# Side-chain substitutions in a nanobody against an archaeal winged helix-turn-helix protein

The surface covered by the nanobody (VHH) consisted of two loop segments and the edge of a helix, with exposed aromatic side chains set among charged and polar ones. It belonged to a winged helix-turn-helix domain-containing protein from a Nanoarchaeota archaeon. No binding was measured, and every structure and effect described here was predicted.

Target sequence: MIKHPELISFILRAKNRKRILSLLEKEYKLPAQLMKETGMYKSHVSRTLKELKDKRLIACKNPDDHTFRFYTLTKKGKVILKEVKEELV

Starting nanobody: DVQLQESGGGLVQAGGSLRLSCAASGSTSGIKLYGWWRQAPGKEREFVARIDSDGSTFLADSVKGRFTISIDSAENTLALQMNRLKPEDTAVYYCFAYSSRMYWGQGTQVTVSS

Here is the predicted structure of the unmutated complex.
Amino acid sequence: MIKHPELISFILRAKNRKRILSLLEKEYKLPAQLMKETGMYKSHVSRTLKELKDKRLIACKNPDDHTFRFYTLTKKGKVILKEVKEELV
Amino acid sequence: DVQLQESGGGLVQAGGSLRLSCAASGSTSGIKLYGWWRQAPGKEREFVARIDSDGSTFLADSVKGRFTISIDSAENTLALQMNRLKPEDTAVYYCFAYSSRMYWGQGTQVTVSS
């Protein structure tokens, strides 16, 4: 049974959405870490982070800092990522 | 690997001051950022302050004007000077370091009584 079909579809339509959510599962990350770990350009990381934040799947823990912004999954983001992983079995 | 050890936590009355220290050891030459996070019981970990390798600092709004972050690069020791402490500053304070990944200390308890 799919509990959040629209959000699961949103994540699966772009492989970078799932990649970034998975990287944020274990620890806080900066955009520079995400660039290095995914091989994505800065603009792609920034766009993906904005899309995920607009869906409230991630949050920035220090939004006032213009140089070093730390991102993490929200509680919603953790739940949805678990459902995405179960769907792809 | 980087190892971080916090010290200086304790019990203090509101309005008081504490100075936290964090000693860094191991492979410290590549560290770009040091700082402090804190976690109150039942809450998510909260950003407090960071200092980069150029000495540039940033503090969260909730502590700005009351806390000061500094580093003694000769001893690889990070400090957080906490003044005018409030009960809401009560938390476990974690030192962190960033290079290509995040490193965390074990935490030191700060308790501010009213």

Residues were numbered sequentially along each chain, without an antibody numbering scheme. Each variant was made from, and compared with, the best design so far, termed the parent sequence.

(1) The first variant changed F to Y at position 96, in CDR3, where the phenyl ring rested against target F70. The substitution made for a worse predicted binder. Y96 still met F70, but binder W104 lost target Y28, and the backbone hydrogen bond of binder R45 moved from target K61 to Y28. The added hydroxyl may have displaced the neighbouring framework contacts.

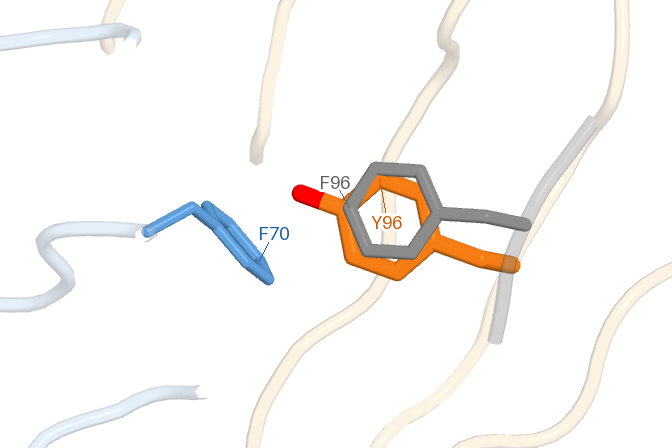
F to Y at position 96 beside target F70, with the old side chain gray, the new one orange and target residues blue. Dashes in these pictures mark polar contacts in a single prediction; the discussion ignores those that don't recur across predictions.

(2) Two CDR2 residues were changed, R to E at position 50 and F to K at position 58. R50 had formed a salt bridge with target D65 and lain against F68, while F58 had covered target D64 and D65. The predicted consequence was greatly weakened binding. No reliable complex emerged. A glutamate facing D65 would replace attraction with repulsion, although the two effects were not separated.

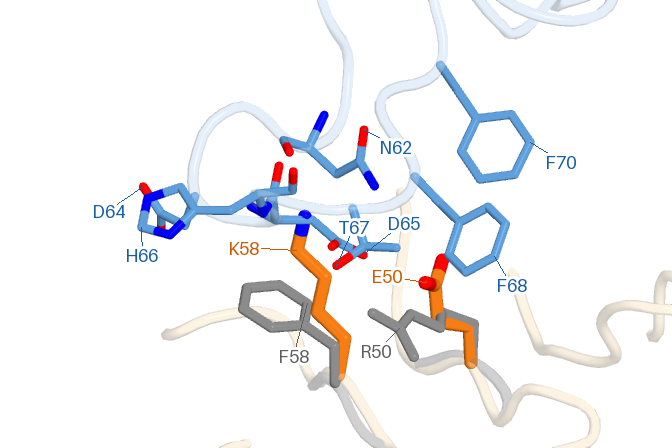
R to E at position 50 and F to K at position 58, overlaid on the parent pose near target D64, D65 and F68.

(3) The ring contacting target F70 was replaced by changing F to M at position 96. This binder was a stronger predicted hit and became the parent sequence. M96 kept the F70 contact, and binder M102 additionally reached target Y28. A flexible, nonpolar chain probably fitted this space better than either aromatic ring.

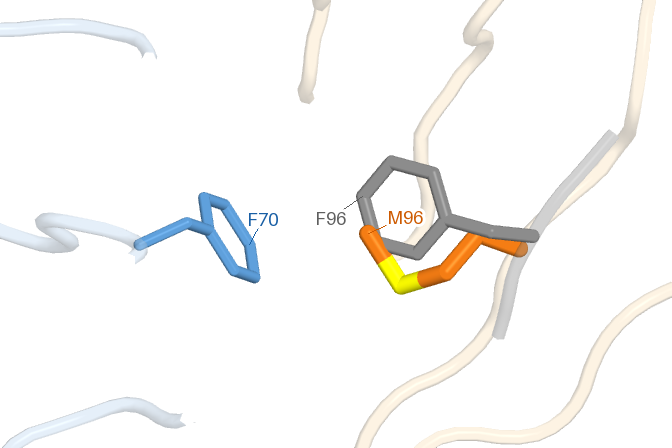
F to M at position 96 beside target F70.

(4) F to M at position 58 replaced the ring lying over target D64 and D65. Modelled engagement of the target persisted essentially unchanged, and the substitution was not retained. M58 covered both aspartates, suggesting that aromaticity was dispensable here.

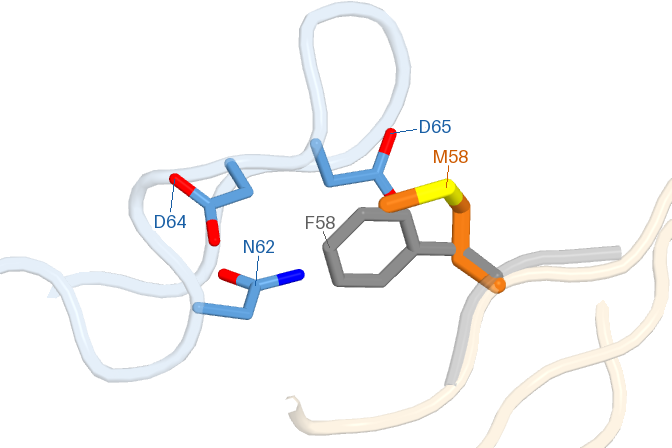
F to M at position 58 with target N62, D64 and D65.

(5) R to H at position 50 altered the residue that paired with target D65 and touched F68. The variant was flagged as probably far looser than the parent sequence. Its position on the target could not be modelled with confidence. Histidine is shorter and mostly uncharged at neutral pH, so it presumably could not sustain the salt bridge.

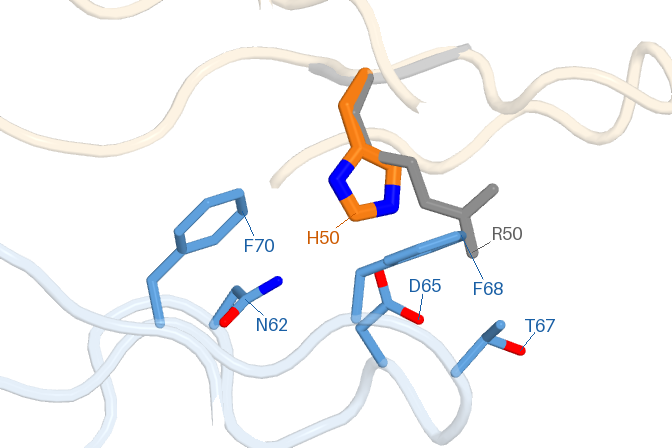
R to H at position 50, overlaid on the parent pose near target D65 and F68.

(6) D to Y at position 52 changed a CDR2 residue that bordered target F68. The result was a binder of about the same predicted strength, and the parent sequence was kept. Y52 also touched F68 but found no further partner, which may explain why the larger ring added nothing.

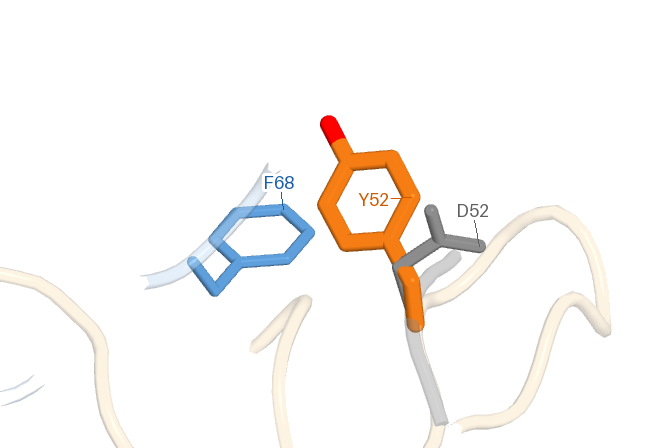
D to Y at position 52 beside target F68.

(7) L to Y at position 33, in CDR1, was combined with R to T at position 101, in CDR3. L33 had sat against target F68, whereas R101 only grazed target Q33. Binding was predicted to weaken sharply. No dependable binding mode was found. Crowding by tyrosine was a plausible cause, but the pair did not isolate it.

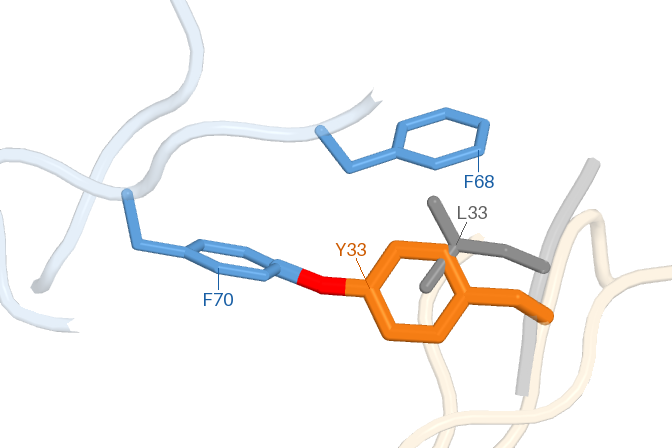
L to Y at position 33 with target F68 and F70.

(8) Y to G at position 98 removed the CDR3 side chain that lay across target L30 and the helical residue Q33. This binder was a much weaker predicted hit than the parent sequence. It had no well-defined placement on the target. Glycine probably left this patch uncovered and may also have made the loop more flexible.

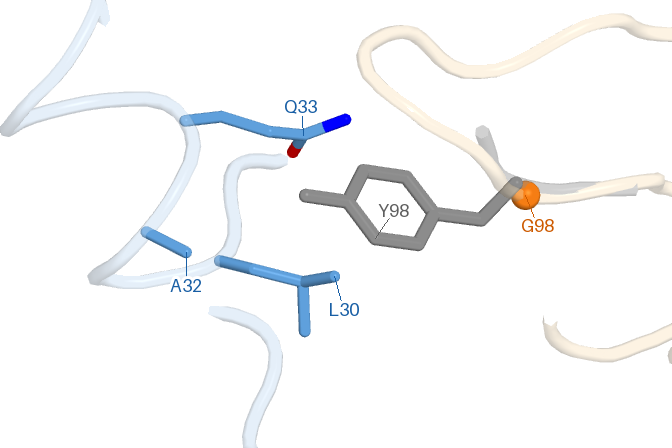
Y to G at position 98 with target L30, A32 and Q33.

(9) M to N at position 102 changed a CDR3 residue in contact with target Y28 and F70. Predicted engagement intensified, and the variant became the parent sequence. N102 lay against target E27 and formed hydrogen bonds to Q33 and the backbone of Y28. Binder W104 gained a hydrogen bond to E27, while binder F47 lost target F70. The new polar contacts apparently outweighed the lost nonpolar ones.

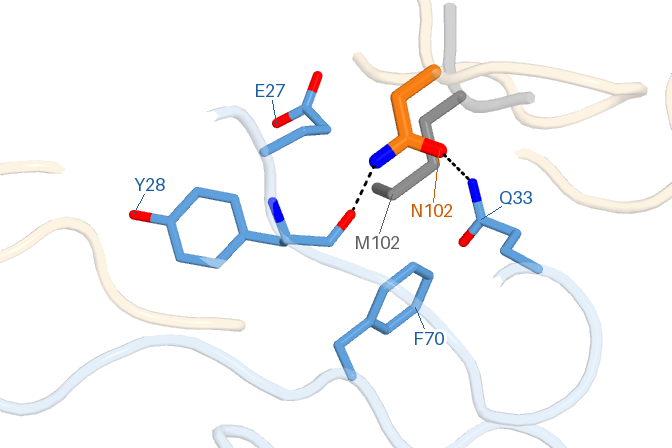
M to N at position 102 with target E27, Y28, Q33 and F70.

(10) L to F at position 33 enlarged the side chain touching target F68 and F70. The model marked this variant as probably much looser than the parent sequence. F33 kept both partners and reached target L30, and binder R50 lay more closely against target D65, but binder D52 lost target F68. The ring may have been too bulky, disturbing the fit around F68 despite its extra contact.

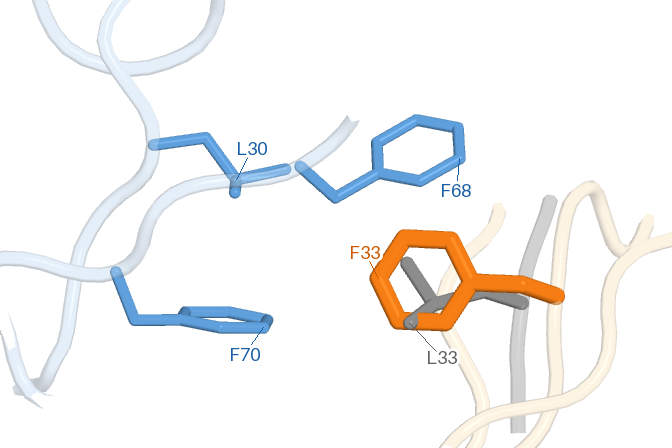
L to F at position 33 with target L30, F68 and F70.

(11) Y to W at position 98 enlarged the ring covering target L30 and Q33. It made for a worse predicted binder. W98 retained both contacts and added a hydrogen bond to Q33, so the contacts did not explain the decline.

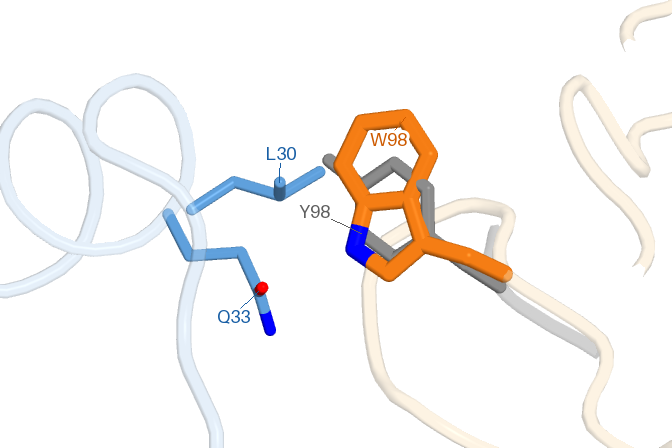
Y to W at position 98 with target L30 and Q33.

(12) R to I at position 50 was paired with F to H at position 58, altering the salt bridge to target D65 and the contacts with D64 and F68. The computed consequence was severely weakened binding. The complex could not be reliably modelled. Isoleucine cannot pair with a carboxylate, so the result matched the earlier losses of R50, although H58 may have contributed.

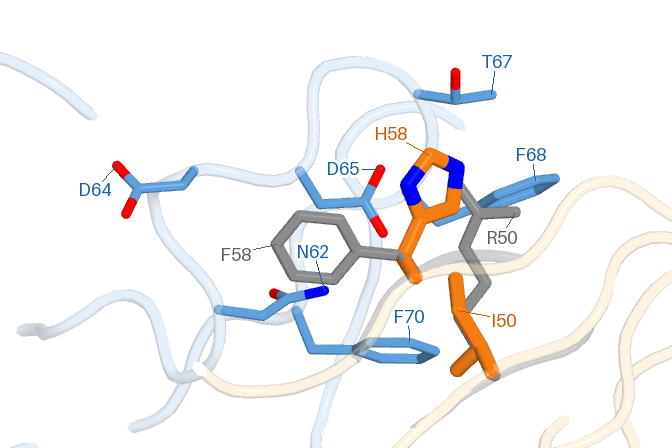
R to I at position 50 and F to H at position 58, overlaid on the parent pose near target D64, D65 and F68.

(13) D to K at position 54, in CDR2, accompanied R to K at position 101. D54 had no stable target contact, and R101 only brushed target Q33. This binder was a stronger predicted hit, and both substitutions entered the parent sequence. K54 remained without a steady partner and K101 still only skimmed Q33. The contacts did not account for the gain, and neither substitution could be credited alone.

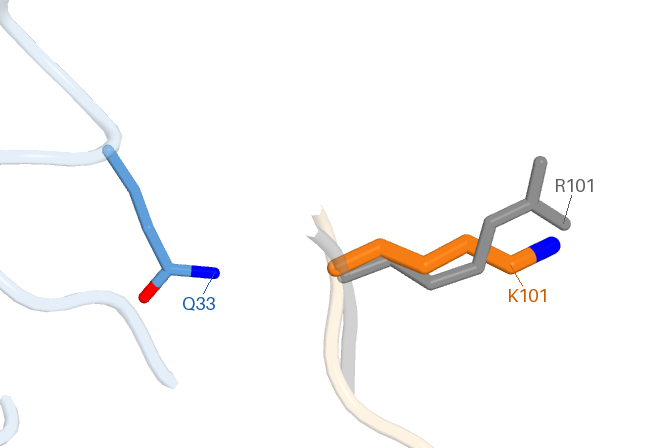
R to K at position 101 beside target Q33.

(14) L to F at position 33 was combined with F to Q at position 58. The original residues had touched target F68 and F70, and D64 and D65, respectively. Modelled engagement waned steeply. F33 again added target L30, while Q58 kept only D65. Binder D52 lost target F68, and binder F47 lost target K61. Since F33 alone had produced a large decline, it was the likelier cause, and the effect of Q58 remained uncertain.

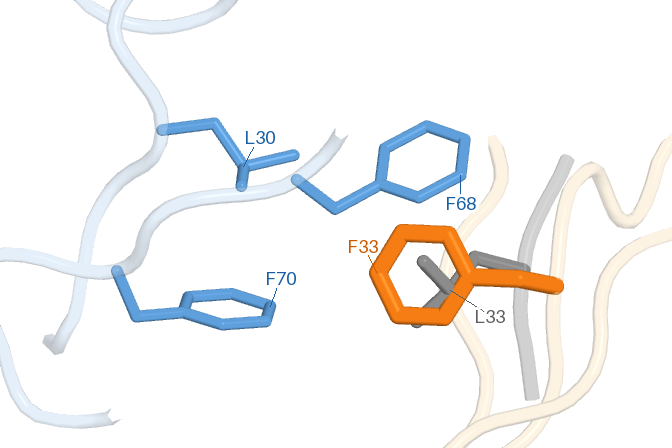
L to F at position 33 among target L30, F68 and F70.

(15) Y to W at position 98, over target L30 and Q33, was examined in the updated parent sequence. It was flagged as probably looser. W98 touched the same residues, this time without the hydrogen bond. The repeated result suggested that the larger indole suited this site less well than tyrosine.

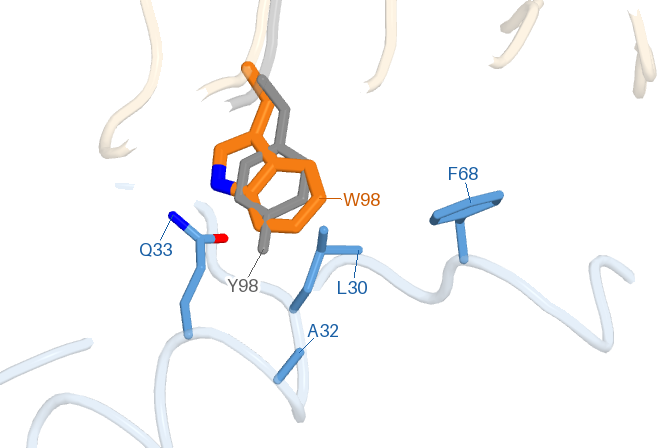
Y to W at position 98 with target L30, A32, Q33 and F68.

(16) D to T at position 52, beside target F68, was combined with N to L at position 102. N102 had hydrogen-bonded to target E27, Q33 and the Y28 backbone. The pair left predicted binding about unchanged and was not carried forward. T52 kept F68, while L102 traded the hydrogen bonds for close contact with E27, Y28 and F70. Binder F47 regained target F70, and binder R50 lost target F68. These gains and losses may have cancelled.

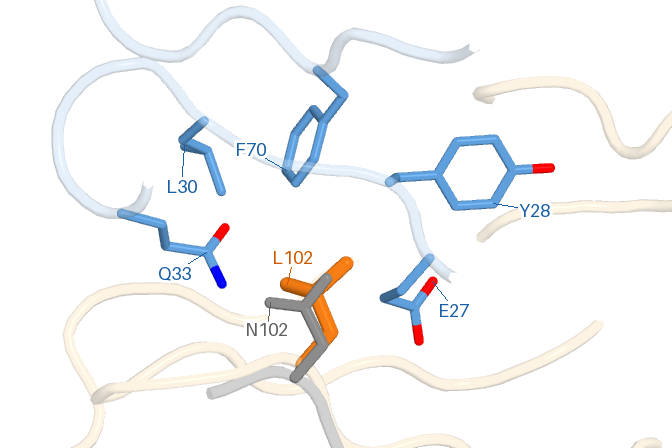
N to L at position 102 with target E27, Y28, L30, Q33 and F70.

(17) Y to T at position 98 was combined with N to K at position 102, affecting the cover over target L30 and Q33 and the hydrogen bonds to E27, Y28 and Q33. Binding was predicted to weaken greatly. T98 made only marginal contact with L30, Q33 and F70. K102 touched Y28 and F70 but kept only the hydrogen bond to the Y28 backbone, and binder F47 lost target K61. A shortened side chain at position 98 was a likely contributor, as with glycine, although K102 was not examined alone.

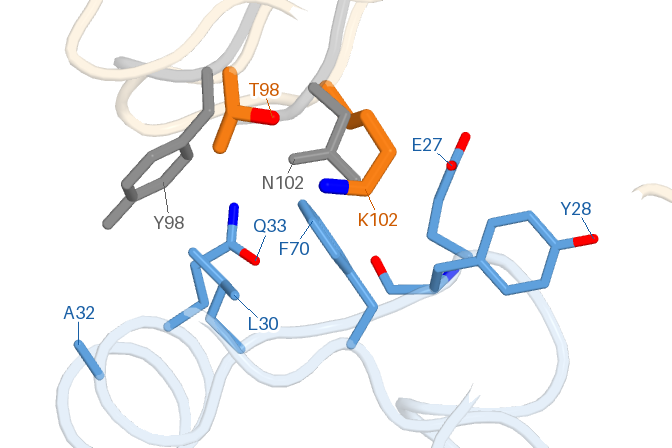
Y to T at position 98 and N to K at position 102 with target E27, Y28, L30, Q33 and F70.

The best design was variant 13, which carried D to K at position 54, F to M at position 96, R to K at position 101 and M to N at position 102. It was predicted to bind far better than the starting nanobody, with a confidently modelled interface.

Final nanobody: DVQLQESGGGLVQAGGSLRLSCAASGSTSGIKLYGWWRQAPGKEREFVARIDSKGSTFLADSVKGRFTISIDSAENTLALQMNRLKPEDTAVYYCMAYSSKNYWGQGTQVTVSS

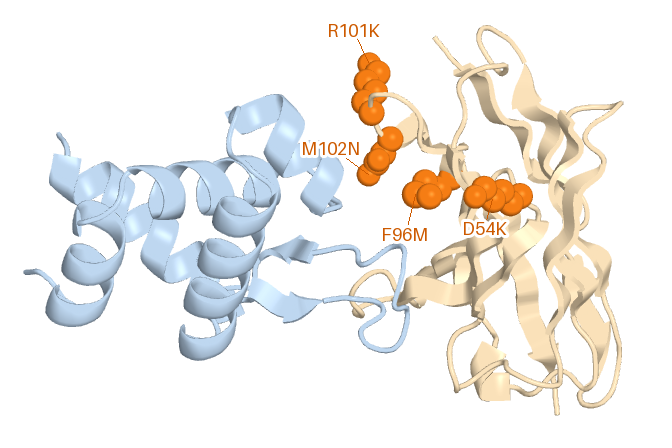
The final complex, with the target pale blue, the binder pale orange and side chains that differ from the start as orange spheres.

Overall, the predictions favored a binder that paired R50 with target D65, fitted a compact L33 against target F68 and F70, and laid Y98 over target L30 and Q33. They preferred flexible methionine to an aromatic ring at position 96, against F70. At position 102 they favored asparagine, bonded to target E27, Y28 and Q33, although leucine was comparable when accompanied by T52. Framework residues W37, E44, R45, F47 and W104 completed the interface around target E27, Y28, K61, N62 and F70, including a salt bridge from E44 to K61, but were never varied.

Position 52 tolerated tyrosine, position 58 tolerated methionine, and lysines at positions 54 and 101 were favored as a pair for reasons that remained unclear. The predictions argued against replacing R50, introducing an aromatic ring at position 33, adding a hydroxyl to the ring at position 96, and making position 98 either much smaller or larger than tyrosine.